Point mutations in a minibinder against an efflux RND transporter permease subunit

The surface covered by the binder comprised an exposed strand edge, the loop leading into it and a largely hydrophobic patch on the neighbouring helices. It belonged to an efflux RND transporter permease subunit from Gammaproteobacteria, of which the sequence used may be a single domain. All structures and binding outcomes described here were computed predictions, and none was measured experimentally.

Target sequence: VQVNAIAPALTPVEIEKQVTVLVERALAGTPGLESLRSFSRNGFAQLTAVFSDKVDVYFARQQVNERLCEVRNTLPPGVEVRL

Starting binder, 94 residues: SNKKKVFAIVILSKELAEEILKNKKAFEEFKKIMKETIKEAKEKGLAPPEFALDTSSEEFQKIWKEVLKETGESKILPIKGFLKFLEKIEKKVN

The two are predicted to dock like this:
Amino acid sequence: VQVNAIAPALTPVEIEKQVTVLVERALAGTPGLESLRSFSRNGFAQLTAVFSDKVDVYFARQQVNERLCEVRNTLPPGVEVRL
Amino acid sequence: SNKKKVFAIVILSKELAEEILKNKKAFEEFKKIMKETIKEAKEKGLAPPEFALDTSSEEFQKIWKEVLKETGESKILPIKGFLKFLEKIEKKVN
Repeated sequence: VQVNAIAPALTPVEIEKQVTVLVERALAGTPGLESLRSFSRNGFAQLTAVFSDKVDVYFARQQVNERLCEVRNTLPPGVEVRL
Repeated sequence: SNKKKVFAIVILSKELAEEILKNKKAFEEFKKIMKETIKEAKEKGLAPPEFALDTSSEEFQKIWKEVLKETGESKILPIKGFLKFLEKIEKKVN
């Protein structure tokens, strides 16, 4: 495997890190979300989302699913995330 | 009990997903992390976690979709389905 030192494109690991950031930002404003923690290392990330007991669980599932689909569908290879 | 809901969103590179399938030590580390997530939720009095998987690994996605179909779920697996997913991965690990 050759890593591009000038980095005009992202490696698969860097793309997964960008997915993590995008999903975290997409979830951060979700109604009823009480905490969002992340754990990451090369090739692996886990976001842990905790919702209030007042939130309908099916609504929470829908929000998680929609955020994941939205991020993956809109992230072409090599595109950098901007704030 | 009216417990707070927990979702664990697991994001794996294709390379790591393939390493997990080929290396029992890598699989055992992955499984340990997943089980620690479940244990932590229980210790904090939270509802059992539900799991989402995001990966470009075709093999992991194939197995995930198989479990979704077998459990009648559309995208997110409850703990029982996720443990079945881990069991299927374990059977493929060399």

In the starting model, the binder's first strand ran alongside the target strand, with binder K5, F7, I9 and I11 making backbone hydrogen bonds to target F51, A49, L47 and A45, respectively. The binder's first two helices gathered around target F44. Each design carried one binder mutation and was compared with the parent sequence, meaning the best design up to that point.

The binder was mutated from F to Y at position 30, and the predicted outcome was a large decline in binding. F30, in the binder's second helix, had rested against target F44, whereas the variant could not be placed reliably on the target. Tyrosine adds only a hydroxyl, which suggested that a polar group was poorly tolerated in this hydrophobic cluster.

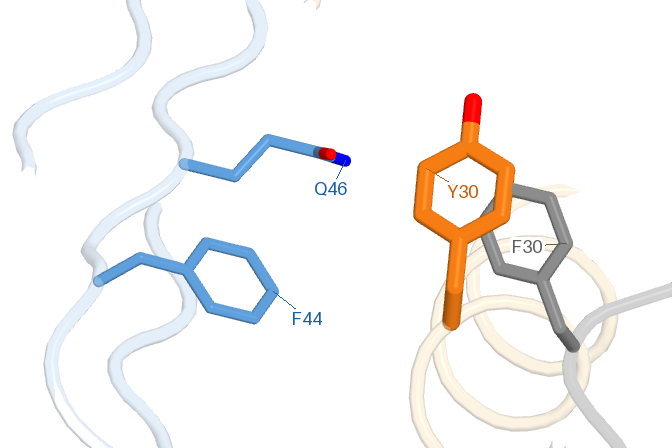
F to Y at position 30 near target F44 and Q46, with the old side chain in gray, the new one in orange and target residues in blue. Dashes in these pictures mark polar contacts in a single prediction; only those that persist from model to model count as bonds in the text.

When K to H at position 4 was introduced, modelled recognition of the target deteriorated. K4, in a binder loop, had formed a salt bridge with target E34 and lain against V50, S52 and D53. Histidine touched target V50, F51 and S52 but offered E34 a hydrogen bond instead. This shorter, mostly neutral side chain probably replaced the charge pair only in part.

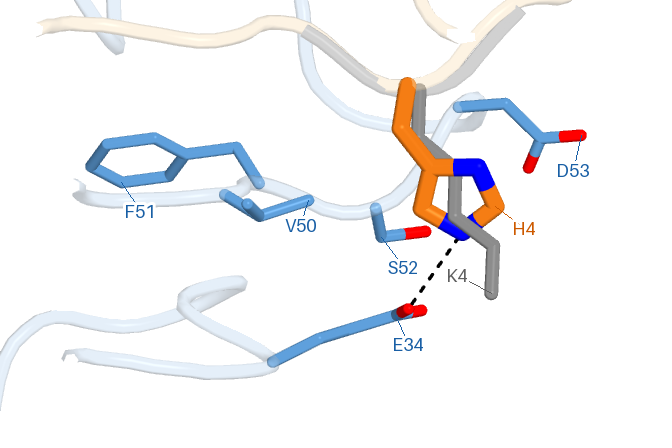
K to H at position 4, with target E34, V50, F51, S52 and D53.

Following F to Y at position 7, predicted binding was greatly reduced. F7 had projected from the binder's first strand into a pocket lined by target F51, A60, R61 and V64. No dependable complex emerged with tyrosine, possibly because its hydroxyl would have been buried without room or a hydrogen-bonding partner.

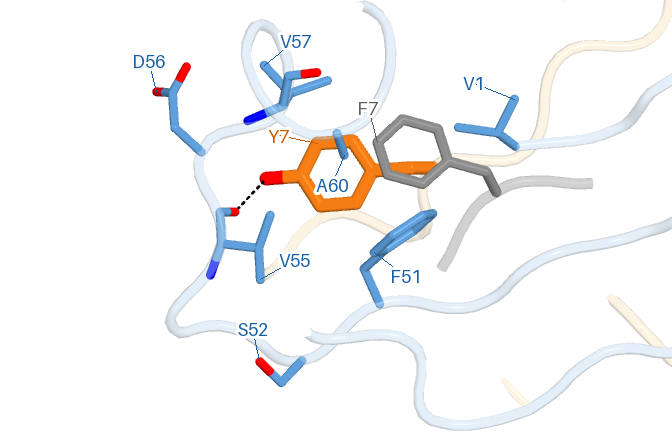
F to Y at position 7, with target residues including F51, V57 and A60.

The variant with K to F at position 5 was predicted to bind far less strongly than the parent sequence. Besides pairing with the backbone of target F51, binder K5 had leaned on target V57. The variant's binding mode was uncertain, and a rigid ring may have fitted this end of the strand less readily than a flexible lysine.

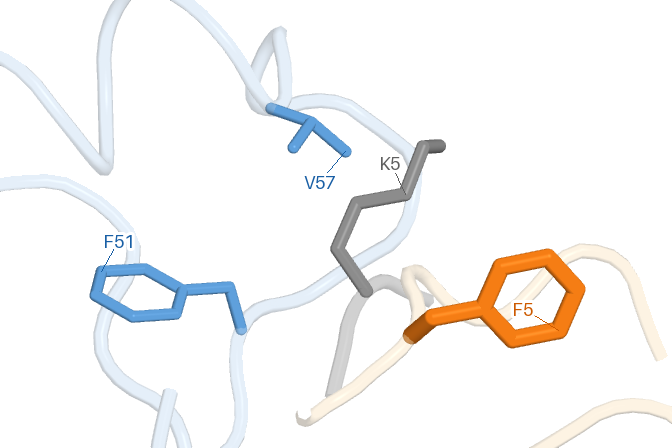
K to F at position 5, beside target F51 and V57.

Mutating I to L at position 9 produced a steep decline in computed binding. Leucine kept the strand's backbone hydrogen bond to target L47 and, like isoleucine, touched L47 and L68, so the contacts did not explain the result. The stronger preference of beta-branched residues such as isoleucine for strands may have contributed.

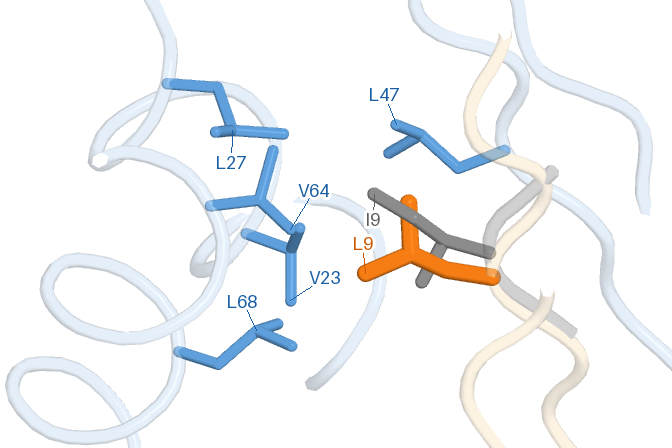
I to L at position 9, among target V23, L27, L47, V64 and L68.

With E to D at position 50, predicted recognition deteriorated sharply. E50, in the binder's second strand, had formed a salt bridge with target R61, and the variant had no well-defined position on the target. Aspartate retains the charge but is one methylene shorter, so reach may have mattered here.

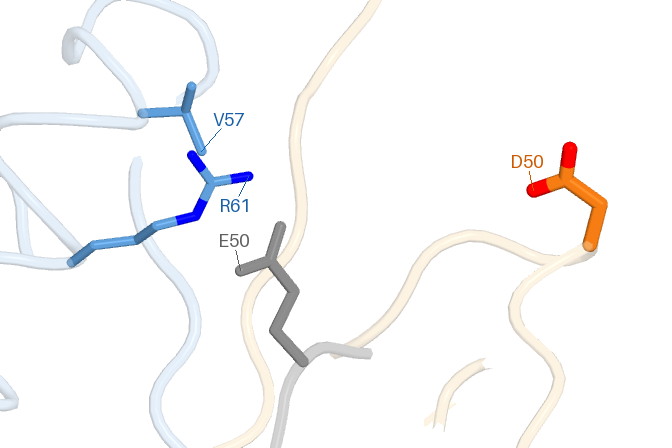
E to D at position 50 near target V57 and R61, with the variant overlaid on the parent's pose.

After K to V at position 4, modelled binding was much reduced. Valine touched target V50 and F51 but lost E34, S52 and D53. Elsewhere, binder T37 settled against target Q46 and binder I11 left target E16. Together with the milder loss for histidine, this suggested that target E34 was served best by a positive charge, less well by a hydrogen bond and worst by a short nonpolar group.

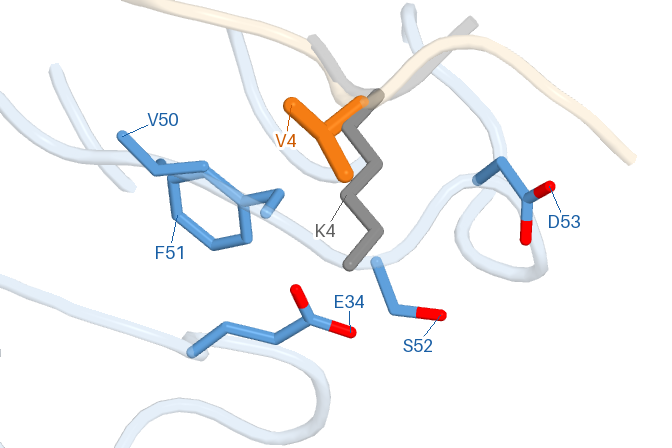
K to V at position 4, with target E34, V50, F51, S52 and D53.

The design carrying E to K at position 15 was expected to bind much more weakly than the parent sequence. E15, in the binder's first helix, had touched target P12, and reversing its charge left no trustworthy arrangement of the chains. The glutamate had made no salt bridge to the target, so its contacts left the size of the loss unexplained.

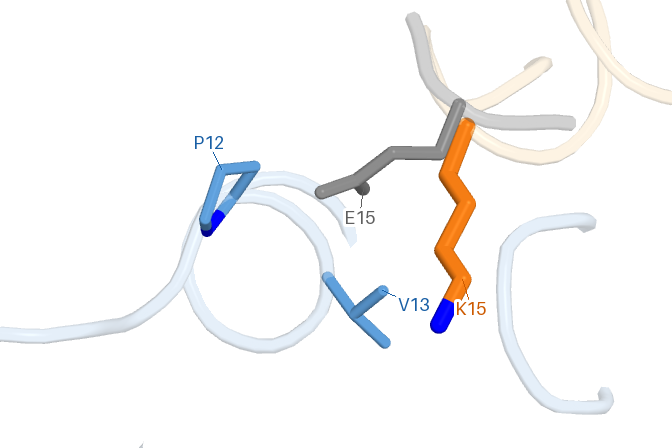
E to K at position 15 near target P12 and V13, with the variant overlaid on the parent's pose.

A mutation of M to S at position 34 led to a large predicted decline. M34, in the binder's second helix, had helped enclose target F44, and the serine variant could not be positioned with confidence. A small polar residue probably left the target's aromatic ring poorly covered. The starting binder remained the parent sequence.

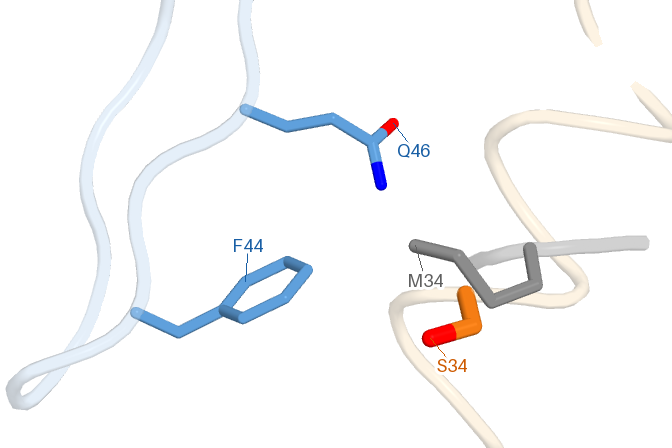
M to S at position 34, beside target F44 and Q46.

When D to M at position 54 was made, predicted recognition improved. D54, in the binder's second strand, had formed a salt bridge with target R72, whereas methionine only grazed target V23. The binder shifted, bringing its V10 against target Q46 and its L77 and K75 near target R61. Binder I9, I11 and I76 lost contact with target L68, T20 and V64, respectively. A nonpolar side chain may have suited the nearby helical patch, although these mixed changes gave no single explanation. This design became the parent sequence.

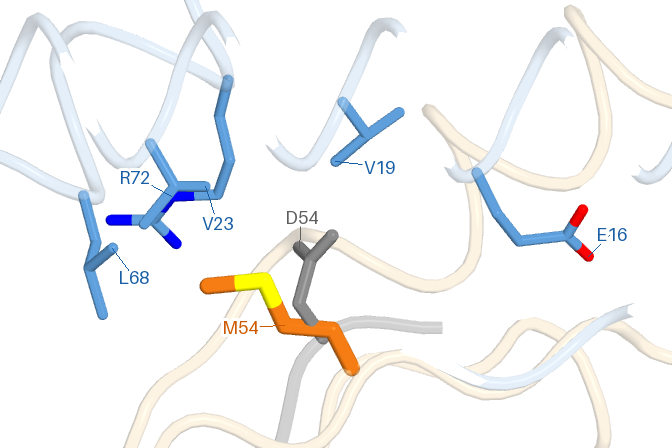
D to M at position 54, with target E16, V19, V23, L68 and R72.

Following G to N at position 81, computed binding was essentially unaltered. G81, in the binder's fourth helix, had only brushed target R72, and asparagine found no consistent partner. Binder S13 and M54 gained contact with target E16 and V23, respectively, without evident benefit. The position appeared peripheral, and the mutation was not kept.

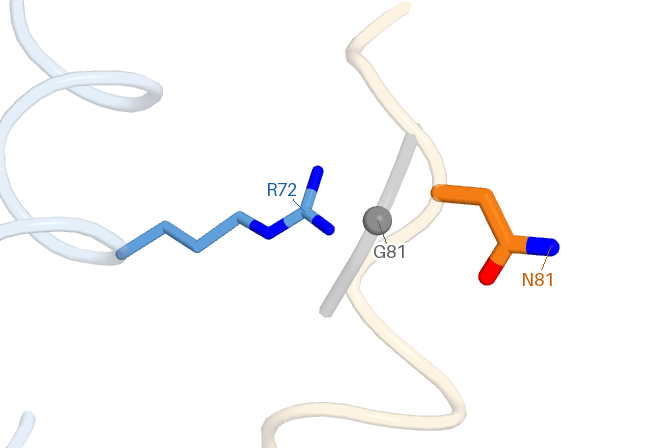
G to N at position 81, near target R72.

The variant with V to S at position 6 was predicted to bind about as strongly as the parent sequence, which was retained. V6 had made only glancing contact with target T48, A49 and V50, and serine did likewise with the latter two. Binder I11, M54 and E90 gained contact with target T20, V23 and I15, respectively, while binder P78 lost a backbone hydrogen bond to target N65. Despite lying in the pairing strand, this side chain seemed to contribute little.

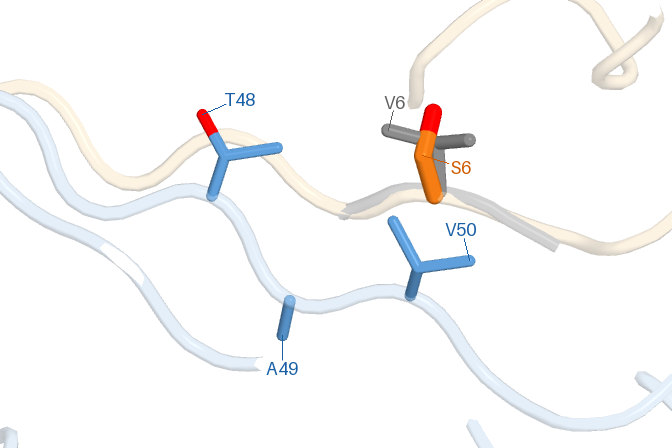
V to S at position 6, opposite target T48, A49 and V50.

The binder was mutated from K to E at position 75, and the predicted outcome was an improvement. K75, in a binder loop, had sat close to the similarly charged target R61. Glutamate instead formed a salt bridge with target R72 and lay against N65. The binder shifted again: its I9 regained target L68, its M54 reached target V19, and its L53 made a backbone hydrogen bond to target R72. Binder V10 parted from target F44 and Q46, and binder L77 from target R61. Exchanging repulsion for attraction plausibly accounted for the gain. This design, carrying M54 and E75, became the parent sequence.

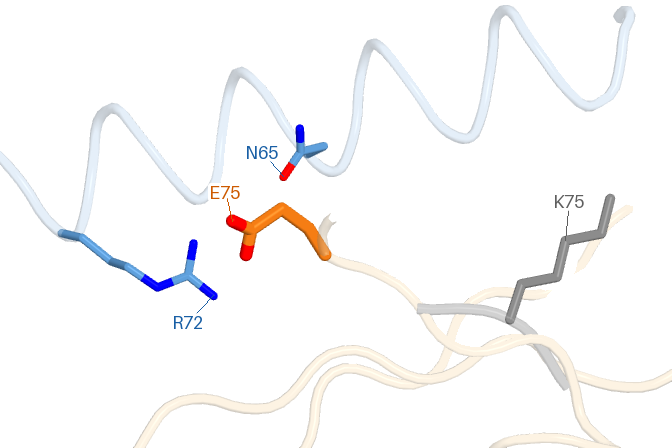
K to E at position 75 near target N65 and R72, with the previous binder overlaid on the new pose.

With S to G at position 13, modelled recognition continued largely unchanged. The binder loop no longer packed against target G43 but kept its backbone hydrogen bond to that residue, and binder I33 gained contact with target F39. The main chain therefore seemed to supply the useful interaction here. The mutation was not carried forward.

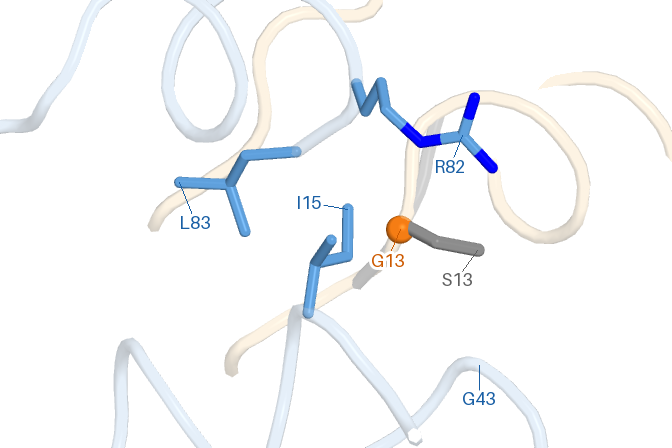
S to G at position 13, with target I15, G43, R82 and L83.

After L to W at position 12, predicted binding was reduced. Like leucine, tryptophan reached target F44 from the binder's first strand, and it added a hydrogen bond to the backbone of target G43. However, binder S13 gave up its pairing with G43 for contacts with target P12 and E16, and binder L16 lost target F44. The bulky ring apparently displaced neighbours whose interactions were worth more than those gained.

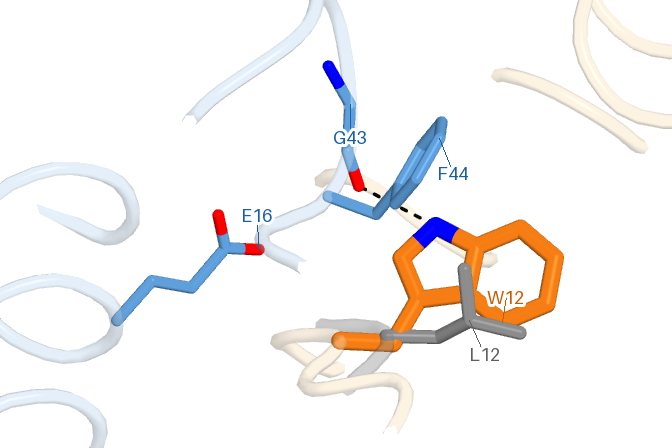
L to W at position 12, with target E16, G43 and F44.

The design with F to L at position 7 was computed to bind far less strongly than the parent sequence. Leucine preserved the backbone pairing with target A49 and contact with V64, but no longer reached F51, A60 or R61. Binder K4 also lost target S52 and D53, and binder I76 lost target R61, which gained a salt bridge to binder E73. Taken with the tyrosine result, this implied a pocket suited to a full aromatic ring with no polar tip.

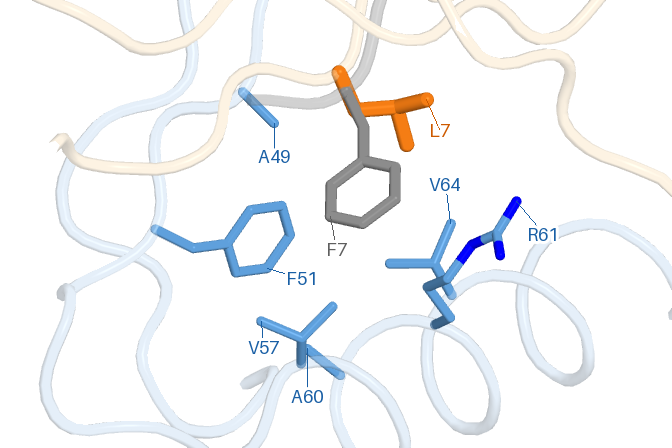
F to L at position 7, among target A49, F51, V57, A60, R61 and V64.

Mutating I to A at position 9 brought a decline in predicted binding, and the parent sequence was kept. Alanine maintained the backbone hydrogen bond to target L47 but lost the side-chain contacts with L47 and L68, probably leaving a hydrophobic space unfilled. Binder I11 exchanged target E16 for V23. Leucine had caused a larger loss in an earlier parent sequence, so shape seemed to matter as well as volume.

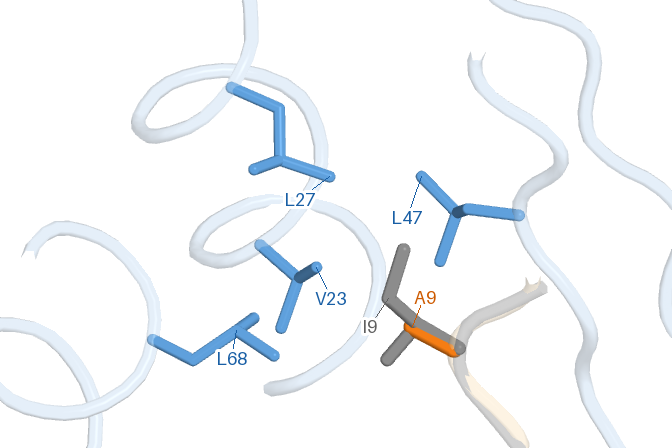
I to A at position 9, with target V23, L27, L47 and L68.

The best design overall combined D to M at position 54 with K to E at position 75. It was predicted to bind far better than the starting binder, and its interface was modelled with confidence. Binder M54 lay against target V19, V71 and R72, while binder K14 and S56 made hydrogen bonds to the target backbone within the stretch from V81 to L83.

Final binder: SNKKKVFAIVILSKELAEEILKNKKAFEEFKKIMKETIKEAKEKGLAPPEFALMTSSEEFQKIWKEVLKETGESEILPIKGFLKFLEKIEKKVN

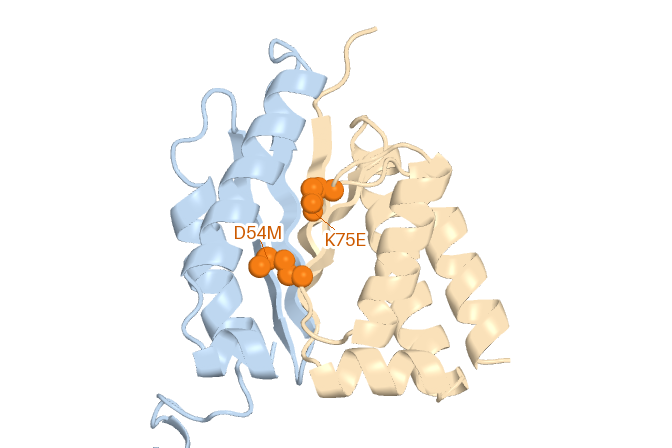
The final complex, with the target in pale blue, the binder in pale orange and the side chains that differ from the start as orange spheres.

Overall, the predictions favored a binder whose first strand paired with the target from A45 to F51 and presented closely fitting hydrophobic side chains, namely phenylalanine at position 7 and isoleucine at position 9. They also favored a nonpolar enclosure for target F44, supplied by binder L12, L16, F30, I33 and M34. Around this core, the preferred binder residues were lysine at position 4 for target E34, glutamates at positions 50 and 75 for target R61 and R72, and methionine at position 54 against the target helices. Binder positions 6, 13 and 81 tolerated the substitutions tried. The predictions disfavored ring hydroxyls at binder positions 7 and 30, shorter side chains at 4, 7, 9, 34 and 50, leucine at 9, bulky aromatics at 5 and 12, and lysine at 15 or 75.